# A minibinder against a Flavobacterium T9SS sorting domain

The target was a T9SS type A sorting domain-containing protein from Flavobacterium psychrophilum, and the starting binder had 63 residues.

Target sequence: VTIPNSVTSIGDYAFNSCPSLTTINCYTTTPLVINPNVFGDTNQSACTLNVPAGTEAVYQATEIWQDFSPITGGFLSSNSFAIESALKIYPNPVSEILNIALQEGLQLQKVNFYNTLGQLIKTTNHLETNVSSFAKGNYFVEVITNQGKATKTIIIQ

Starting binder: QSKRKRKKYVVVRKKGERLGRNRMDNPNPSEEEIKKVEDKDREALKDLVPEKDMEFDIEYEEQ

The two are predicted to dock like this:
Amino acid sequence: VTIPNSVTSIGDYAFNSCPSLTTINCYTTTPLVINPNVFGDTNQSACTLNVPAGTEAVYQATEIWQDFSPITGGFLSSNSFAIESALKIYPNPVSEILNIALQEGLQLQKVNFYNTLGQLIKTTNHLETNVSSFAKGNYFVEVITNQGKATKTIIIQ
Amino acid sequence: QSKRKRKKYVVVRKKGERLGRNRMDNPNPSEEEIKKVEDKDREALKDLVPEKDMEFDIEYEEQ
């Protein structure tokens, strides 16, 4: 069963009496507030809840959701779509300071710069990067956050 | 003198938090040059930061 990140509510009894349910893939980055009867007669202790990476502790601390075992953070890729719209990399083209702006709630973990051959040129954990020493050309900038990653192309001039 | 060659930046903030900065190549930029950089930042950030929350300042850094 999959709960997409676009879901804003789950109806009462939506998964009631689902004894064969062994895995739930929940892509919401914040646990939805739900009634206990949503998973009534579901053996949550034998049902794996897969959540976005970095959200495990929040789900483990949230009523109803905490009853799933195990709770795993395996869904970095599901947040890629939301992350691309939730970050900006500017200016483009850039000559000296490349800025990364993140939506509220995102925390930067790593920034990787790749040339067009796929070679890793630089890794940083800062929102600003001085790129004045980079050879001019196109680069892929991979931005890794606590809720997923995105890659964007920049031009260094 | 060396301090006259300080790096000059247009800095954008959201409610006091710095979001980024843009190096100005011209040490004495006109109001039009500054506005062009600010407008580029506004366009780049428009879907992430409400325009009413964007604040722009000029800052200097020693080389």
């Amino acid at each position: 069963v999959t709960i997409p990140n676009s879901v804003t509510s789950i109806g009462d009894y939506a998964f009631n009496s689902c004894p064969s349910l062994t895995t739930i893939n929940c892509y919401t980055t914040t646990p939805l507030v739900i009634n206990p009867n949503v998973f009534g007669d579901t053996n949550q202790s034998a049902c794996t809840l897969n959540v976005p990476a970095g959200t495990e502790a929040v789900y483990q601390a949230t009523e109803i959701w905490q009853d799933f075992s195990p709770i795993t953070g395996g869904f970095l890729s599901s947040n890629s779509f939301a992350i691309e719209s939730a970050l900006k990399i500017y200016p483009n083209p850039v000559s000296e300071i490349l800025n990364i702006a993140l939506q509220e709630g995102l925390q930067l973990q790593k920034v990787n710069f790749y040339n067009t051959l796929g070679q890793l040129i630089k890794t940083t954990n800062h929102l600003e990067t001085n790129v004045s020493s980079f050879a001019k050309g196109n680069y892929f900038v991979e931005v890794i956050t606590n809720q997923g990653k995105a890659t964007k192309t920049i031009i260094i001039q | 003198q060396s301090k006259r060659k300080r790096k000059k930046y247009v800095v954008v903030r959201k409610k006091g938090e710095r979001l980024g900065r843009n190096r100005m190549d011209n040490p004495n930029p006109s109001e039009e040059e500054i506005k062009k950089v600010e407008d580029k930042d506004r366009e780049a950030l428009k879907d992430l930061v409400p325009e009413k929350d964007m604040e722009f300042d000029i800052e200097y850094e020693e080389q």

The site lay toward the target's C-terminal end. It offered the aromatic ring of Y90, a patch around A86, K88 and A101, a strand containing I97 and N99, and the acidic residues E96, E104 and E128. The binder faced it with two strands and a helix. Throughout, residues numbered above 63 belong to the target and the rest to the binder.

All structures and binding effects described here were predicted by computation, and none was measured. Each mutant was made from the working design, the best at that point, and compared with it.

## The binder's strands and the target's glutamates

The first change was V12A, in the binder's first strand, where valine only grazed Y90. It was computed to be favorable and became the working design. Alanine grazed the same ring, so the contacts did not explain the gain.

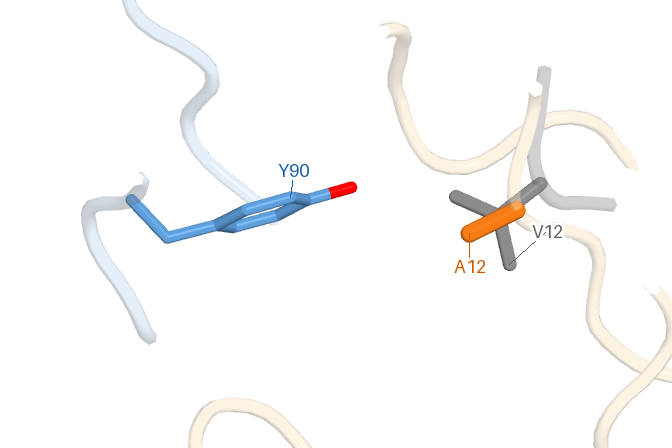
V12A beside target Y90, with the old side chain gray, the new one orange and the target's residues blue. These views use one predicted model apiece and draw its polar contacts as dashes; only those that persist from model to model count as bonds in the text.

The next mutant combined R23P in the second strand with A44I in the helix. R23 had packed against E96 and formed a salt bridge with it, while A44 rested on Y90. The pair ranked higher and was carried forward. P23 lay against both E96 and I97, I44 reached K88 as well as Y90, and L48 picked up L87. The broader packing may have outweighed the lost salt bridge.

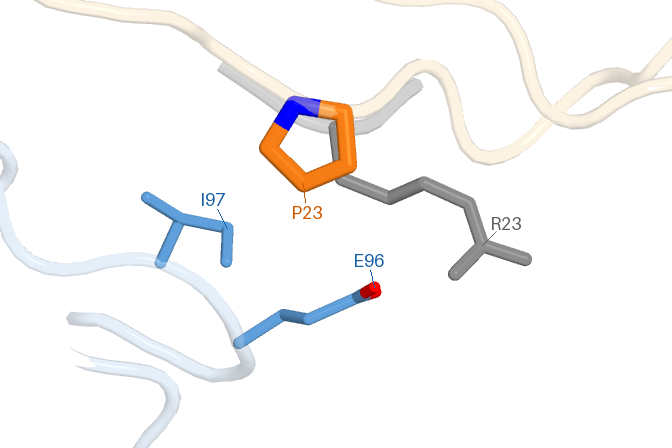
R23P with target E96 and I97.

R21H, D41N and D47N were then made together. R21 had a backbone hydrogen bond to N99 and both packed and paired with E128. In the helix, D41 brushed Y90 and D47 formed a salt bridge with K88. This mutant ranked far lower. H21 kept the backbone bond, touched I97 and hydrogen-bonded to E128, but N47 had no lasting contact and L45 slipped off K88. Losing both salt bridges was a plausible cause.

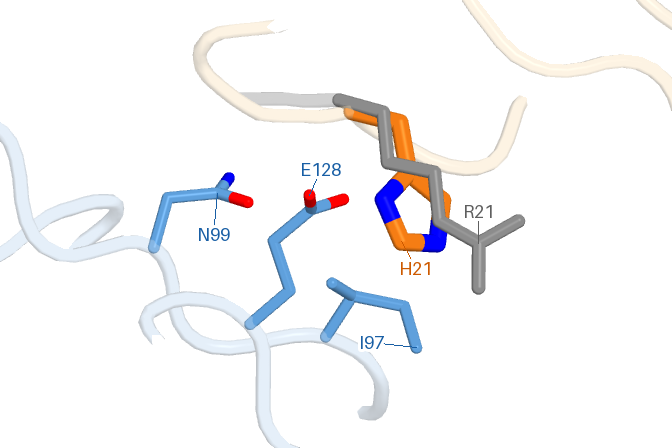
R21H with target I97, N99 and E128.

## The helix at the K88 patch

K14E, P23G and L48F altered a lysine paired with E104, the proline on E96 and I97, and a leucine nestled among A86, L87, K88, A101 and Q103. The combination was computed to be unfavorable. F48 added packing on L102 and a backbone hydrogen bond to Q103, but E14 lost touch with the target and G23 scarcely reached E96. The losses on the strands may have exceeded anything the larger ring offered.

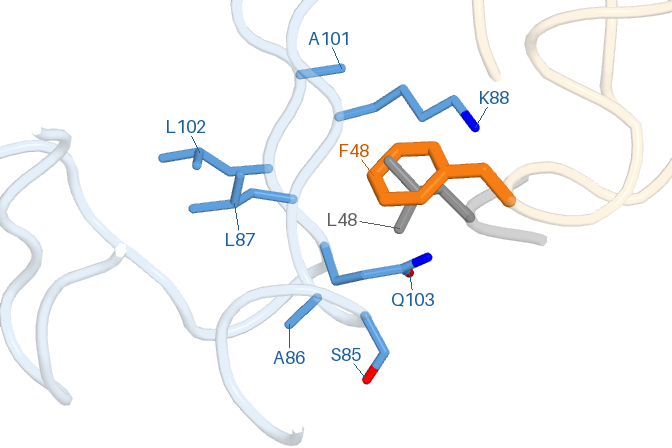
L48F among target residues including A86, K88, A101, L102 and Q103.

Another mutant joined K14E to D47E and L48V, changing the partners of E104 and K88 and the leucine in the patch. It also ranked lower. E47 preserved the salt bridge and added a backbone bond to Q103, but the shorter V48 no longer reached A101. E14 sat close to E104, where like charges would be expected to repel.

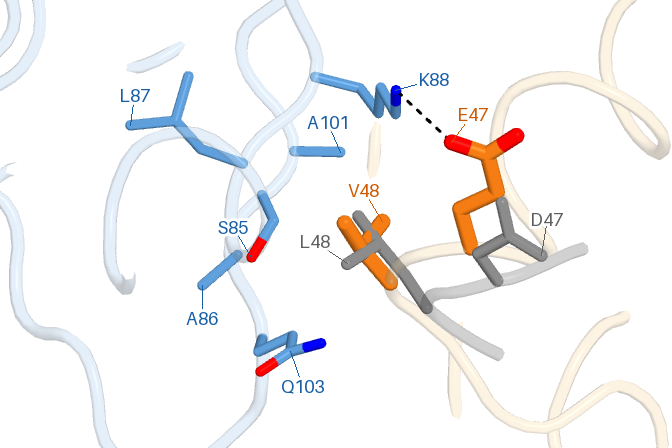
L48V and D47E with target residues including A86, K88, A101 and Q103.

## The strand at N99 and the surroundings of Y90

Y9F, R21E and D41A changed a first-strand tyrosine lightly touching E96 and I97, the arginine at N99 and E128, and the aspartate near Y90. The result was computed to be strongly unfavorable. No reliable binding arrangement emerged, so new contacts could not be read. A glutamate facing E128 was a likely contributor, though it was not tested alone.

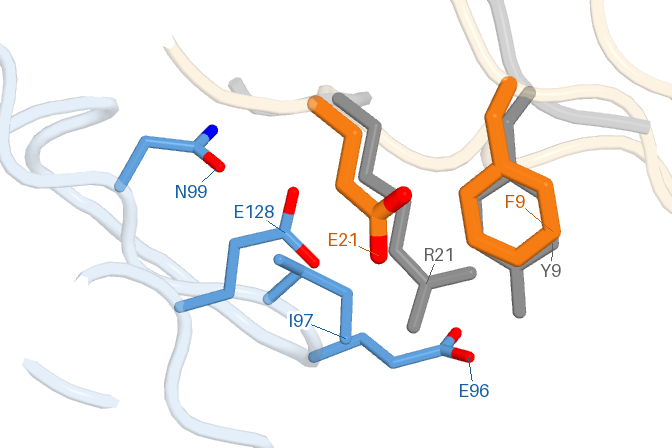
R21E and Y9F laid onto the earlier design's pose, with target E96, I97, N99 and E128.

Y9F was also combined with G20Y and I44L. G20 had lain just within reach of Y90, N99 and E128, and I44 packed against K88 and Y90. This mutant ranked far lower, and the model could not place it with confidence. Tyrosine may have been too bulky for the glycine's space, although Y9F, shared with the previous mutant, could also have been responsible.

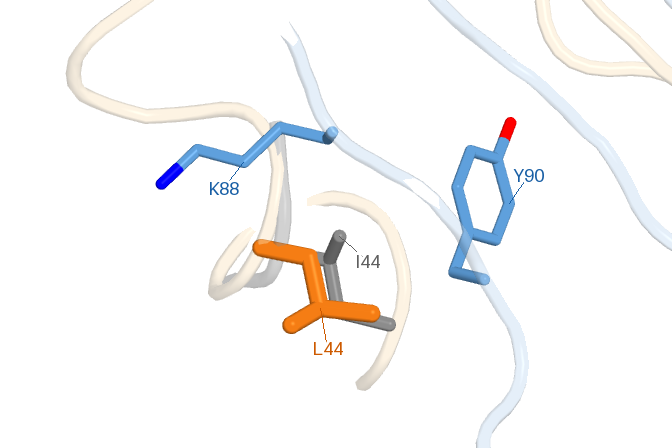
I44L laid onto the earlier design's pose, with target K88 and Y90.

D41H and I44A replaced the aspartate skimming Y90 and the isoleucine spanning K88 and Y90. The pair was computed to be roughly neutral and was not kept. H41 packed on Y90 and hydrogen-bonded to it, as a polar ring can, while A44 retained only Y90. Elsewhere, Y9 bonded to E96 and N22 to N99, but P23 left I97 and L48 left L87. Gains and losses seemed to cancel.

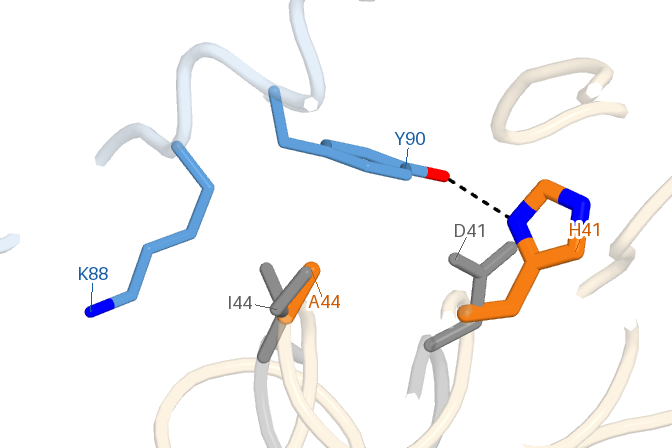
I44A and D41H with target K88 and Y90.

## Positions 22 and 23 and the helix face

P23R alone put arginine back in place of the proline lying on E96 and I97. The change was computed to be unfavorable. The salt bridge to E96 returned and Y9 hydrogen-bonded to that residue, but the packing on I97 was lost, as was that of L45 on K88. In this setting, a compact, rigid ring apparently suited the spot better than a flexible charged chain.

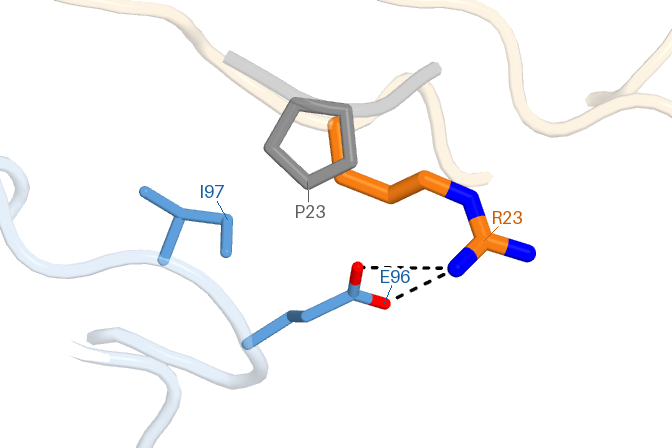
P23R with target E96 and I97.

N22M came with D25K in a loop and K40R in the helix. N22 had made only glancing contact with Y90, P91 and N99, and the other two had no steady partner. The mutant ranked higher and became the working design. M22 packed against Y90 and P91, while K25 and R40 stayed clear of the target. Methionine's flexible, nonpolar chain plausibly suited those rings, although the added positive charge could also have helped near an acidic site.

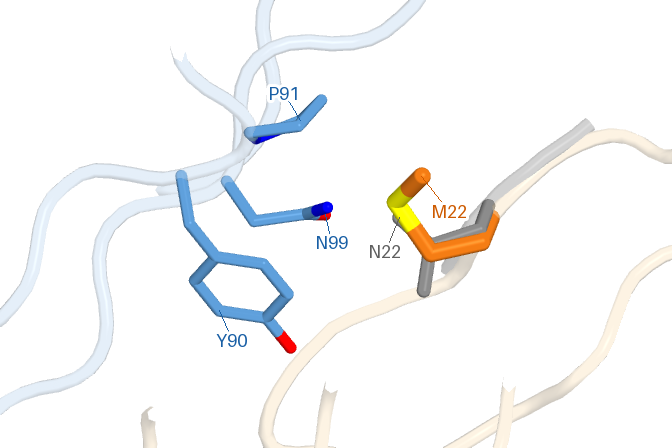
N22M with target Y90, P91 and N99.

On this background, P23R, D41H and I44A changed the proline at E96 and I97, the aspartate near Y90 and the isoleucine on K88 and Y90. The ranking was essentially unchanged, and the working design stayed. R23 paired with E96, H41 bonded to and packed on Y90, and A44 touched only Y90. K14 lost its salt bridge to E104. The histidine may have offset the reduced packing at 23 and 44.

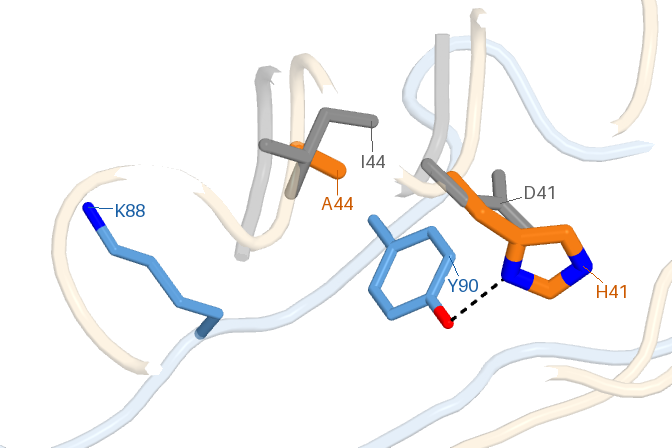
I44A and D41H beside target K88 and Y90.

P23R and I44A were next combined with E62D, again replacing the residues on E96 and I97 and on K88 and Y90, plus a third-strand glutamate with no steady contact. This was computed to be strongly unfavorable. R23 paired with E96, but K7 lost its own salt bridge there. A44 kept only Y90, which D41 now packed against, and D62 remained unengaged. The absence of H41 may have mattered, but an indirect effect of E62D could not be excluded.

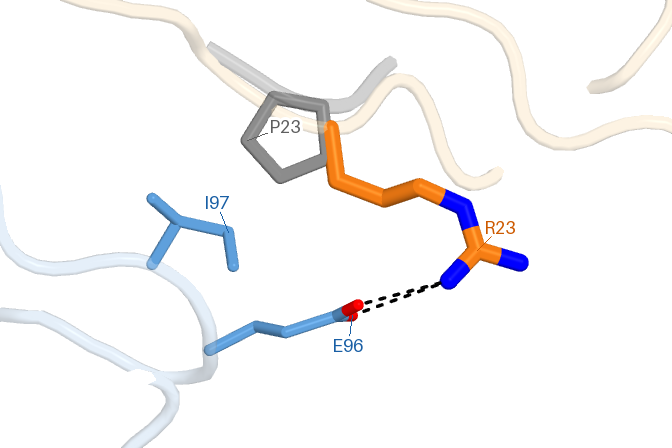
P23R beside target E96 and I97.

S2N, at a loop position free of the target, then accompanied D41H and I44A at the helix positions facing Y90 and K88. The mutant ranked about level and was set aside. N2 found no partner, H41 again engaged Y90, A44 fell short of K88, and P23 lost I97. The helix changes once more looked like an even trade.

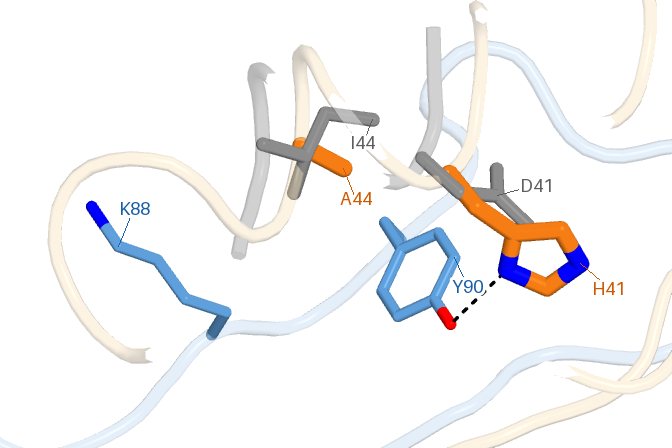
I44A and D41H near target K88 and Y90.

R18N, G20S and I44R replaced a second-strand arginine paired with E128, the glycine close to Y90 and N99, and the isoleucine on K88 and Y90. The mutant ranked far lower and yielded no trustworthy complex. A lost salt bridge, crowding at 20 and a positive charge near K88 were all possible reasons.

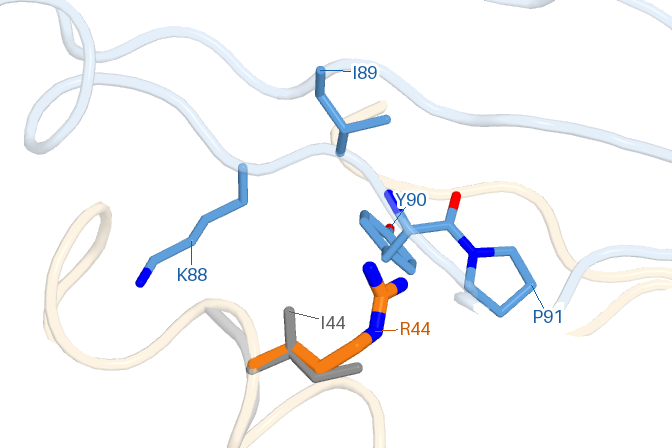
I44R laid onto the earlier design's pose, with target K88, I89, Y90 and P91.

K8A removed a first-strand lysine that had no steady contact, while D41H and I44A again replaced the residues grazing Y90 and spanning K88 and Y90. The combination was computed to be favorable, and all three changes were carried forward. H41 packed and hydrogen-bonded at Y90, A44 rested on the same ring, and A8 stayed off the target. The helix pair had been neutral before, which hinted at a role for K8A, but the contacts did not show how.

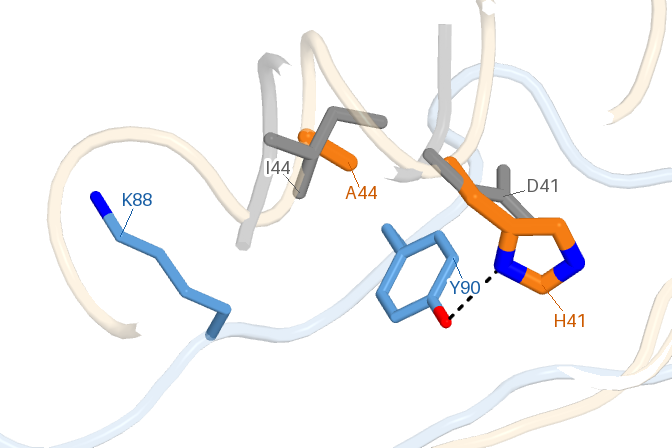
I44A and D41H facing target K88 and Y90.

## The charged contacts and the packing around Y90

K7R, R21A and L45F changed the lysine paired with E96, the arginine at N99 and E128, and a helix leucine on Y90. This mutant ranked lower. R7 kept the salt bridge and F45 extended to A101, but A21 retained only the backbone bond to N99, and D47 parted from K88. The extra packing probably did not repay the lost charge pairs.

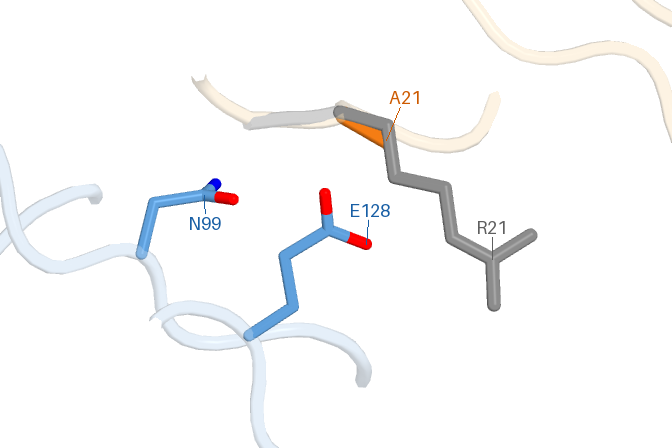
R21A with target N99 and E128, the old binder laid onto the new pose.

A44K alone replaced the alanine resting on Y90. It was computed to be strongly unfavorable. K44 still packed on the ring, and small shifts elsewhere both added and removed contacts, so these did not account for the size of the drop. Since isoleucine here had reached K88, lysine may have been repelled by that residue, or have been costly to shield from water.

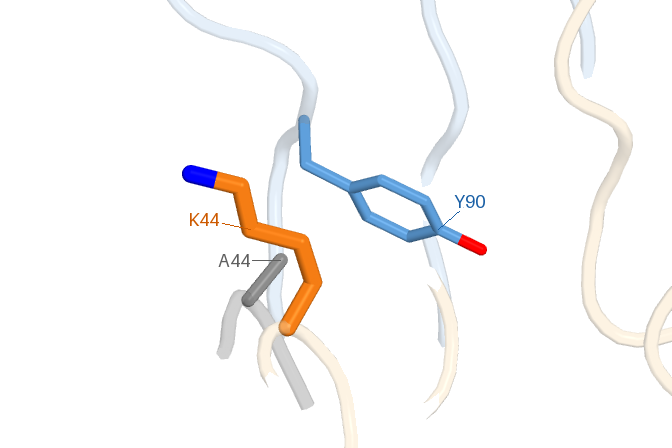
A44K with target Y90.

L19M, M22Y and H41W altered a second-strand leucine loosely touching Y90, N99, I100 and A101, the methionine on Y90, and the histidine bonded to Y90. The mutant ranked far lower, with no dependable placement on the target. Two larger aromatic side chains may have overcrowded Y90, though no change was isolated.

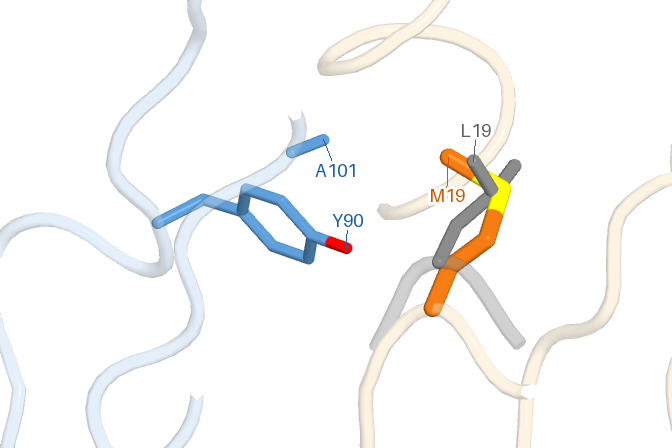
L19M with target Y90 and A101.

## What the target wants from a binder

The best design overall carried K8A, V12A, N22M, R23P, D25K, K40R and D41H, with position 44 back at its original alanine. It ranked far higher than the start, and its interface was predicted with confidence.

Final binder: QSKRKRKAYVVARKKGERLGRMPMKNPNPSEEEIKKVEDRHREALKDLVPEKDMEFDIEYEEQ

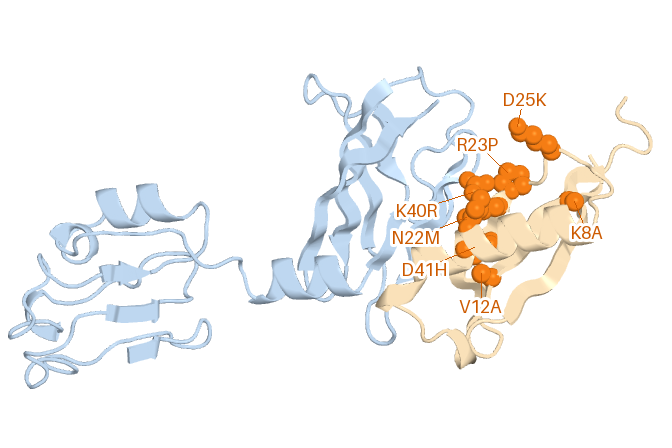
The final complex, with the target pale blue, the binder pale orange and side chains that differ from the start as orange spheres.

The predictions favored surrounding Y90 with moderately sized side chains: M22, the hydrogen-bonding H41, A44 and L45. Position 44 accepted alanine or isoleucine. L48 covered the patch at A86, K88, A101 and Q103, and proline at 23 packed on E96 and I97, outranking arginine in the one direct comparison.

Around this core, the favored designs had complementary charges, with K7 at E96, R18 and R21 at E128, and D47 at K88. R21 also held N99 through its backbone, and every mutant that replaced it ranked lower, though always alongside other changes.

The clearest thing to avoid was lysine at 44. With less certainty, because the changes came in groups, the predictions also disfavored acidic residues at 14 and 21, any side chain at G20, and large aromatics at 22 and 41.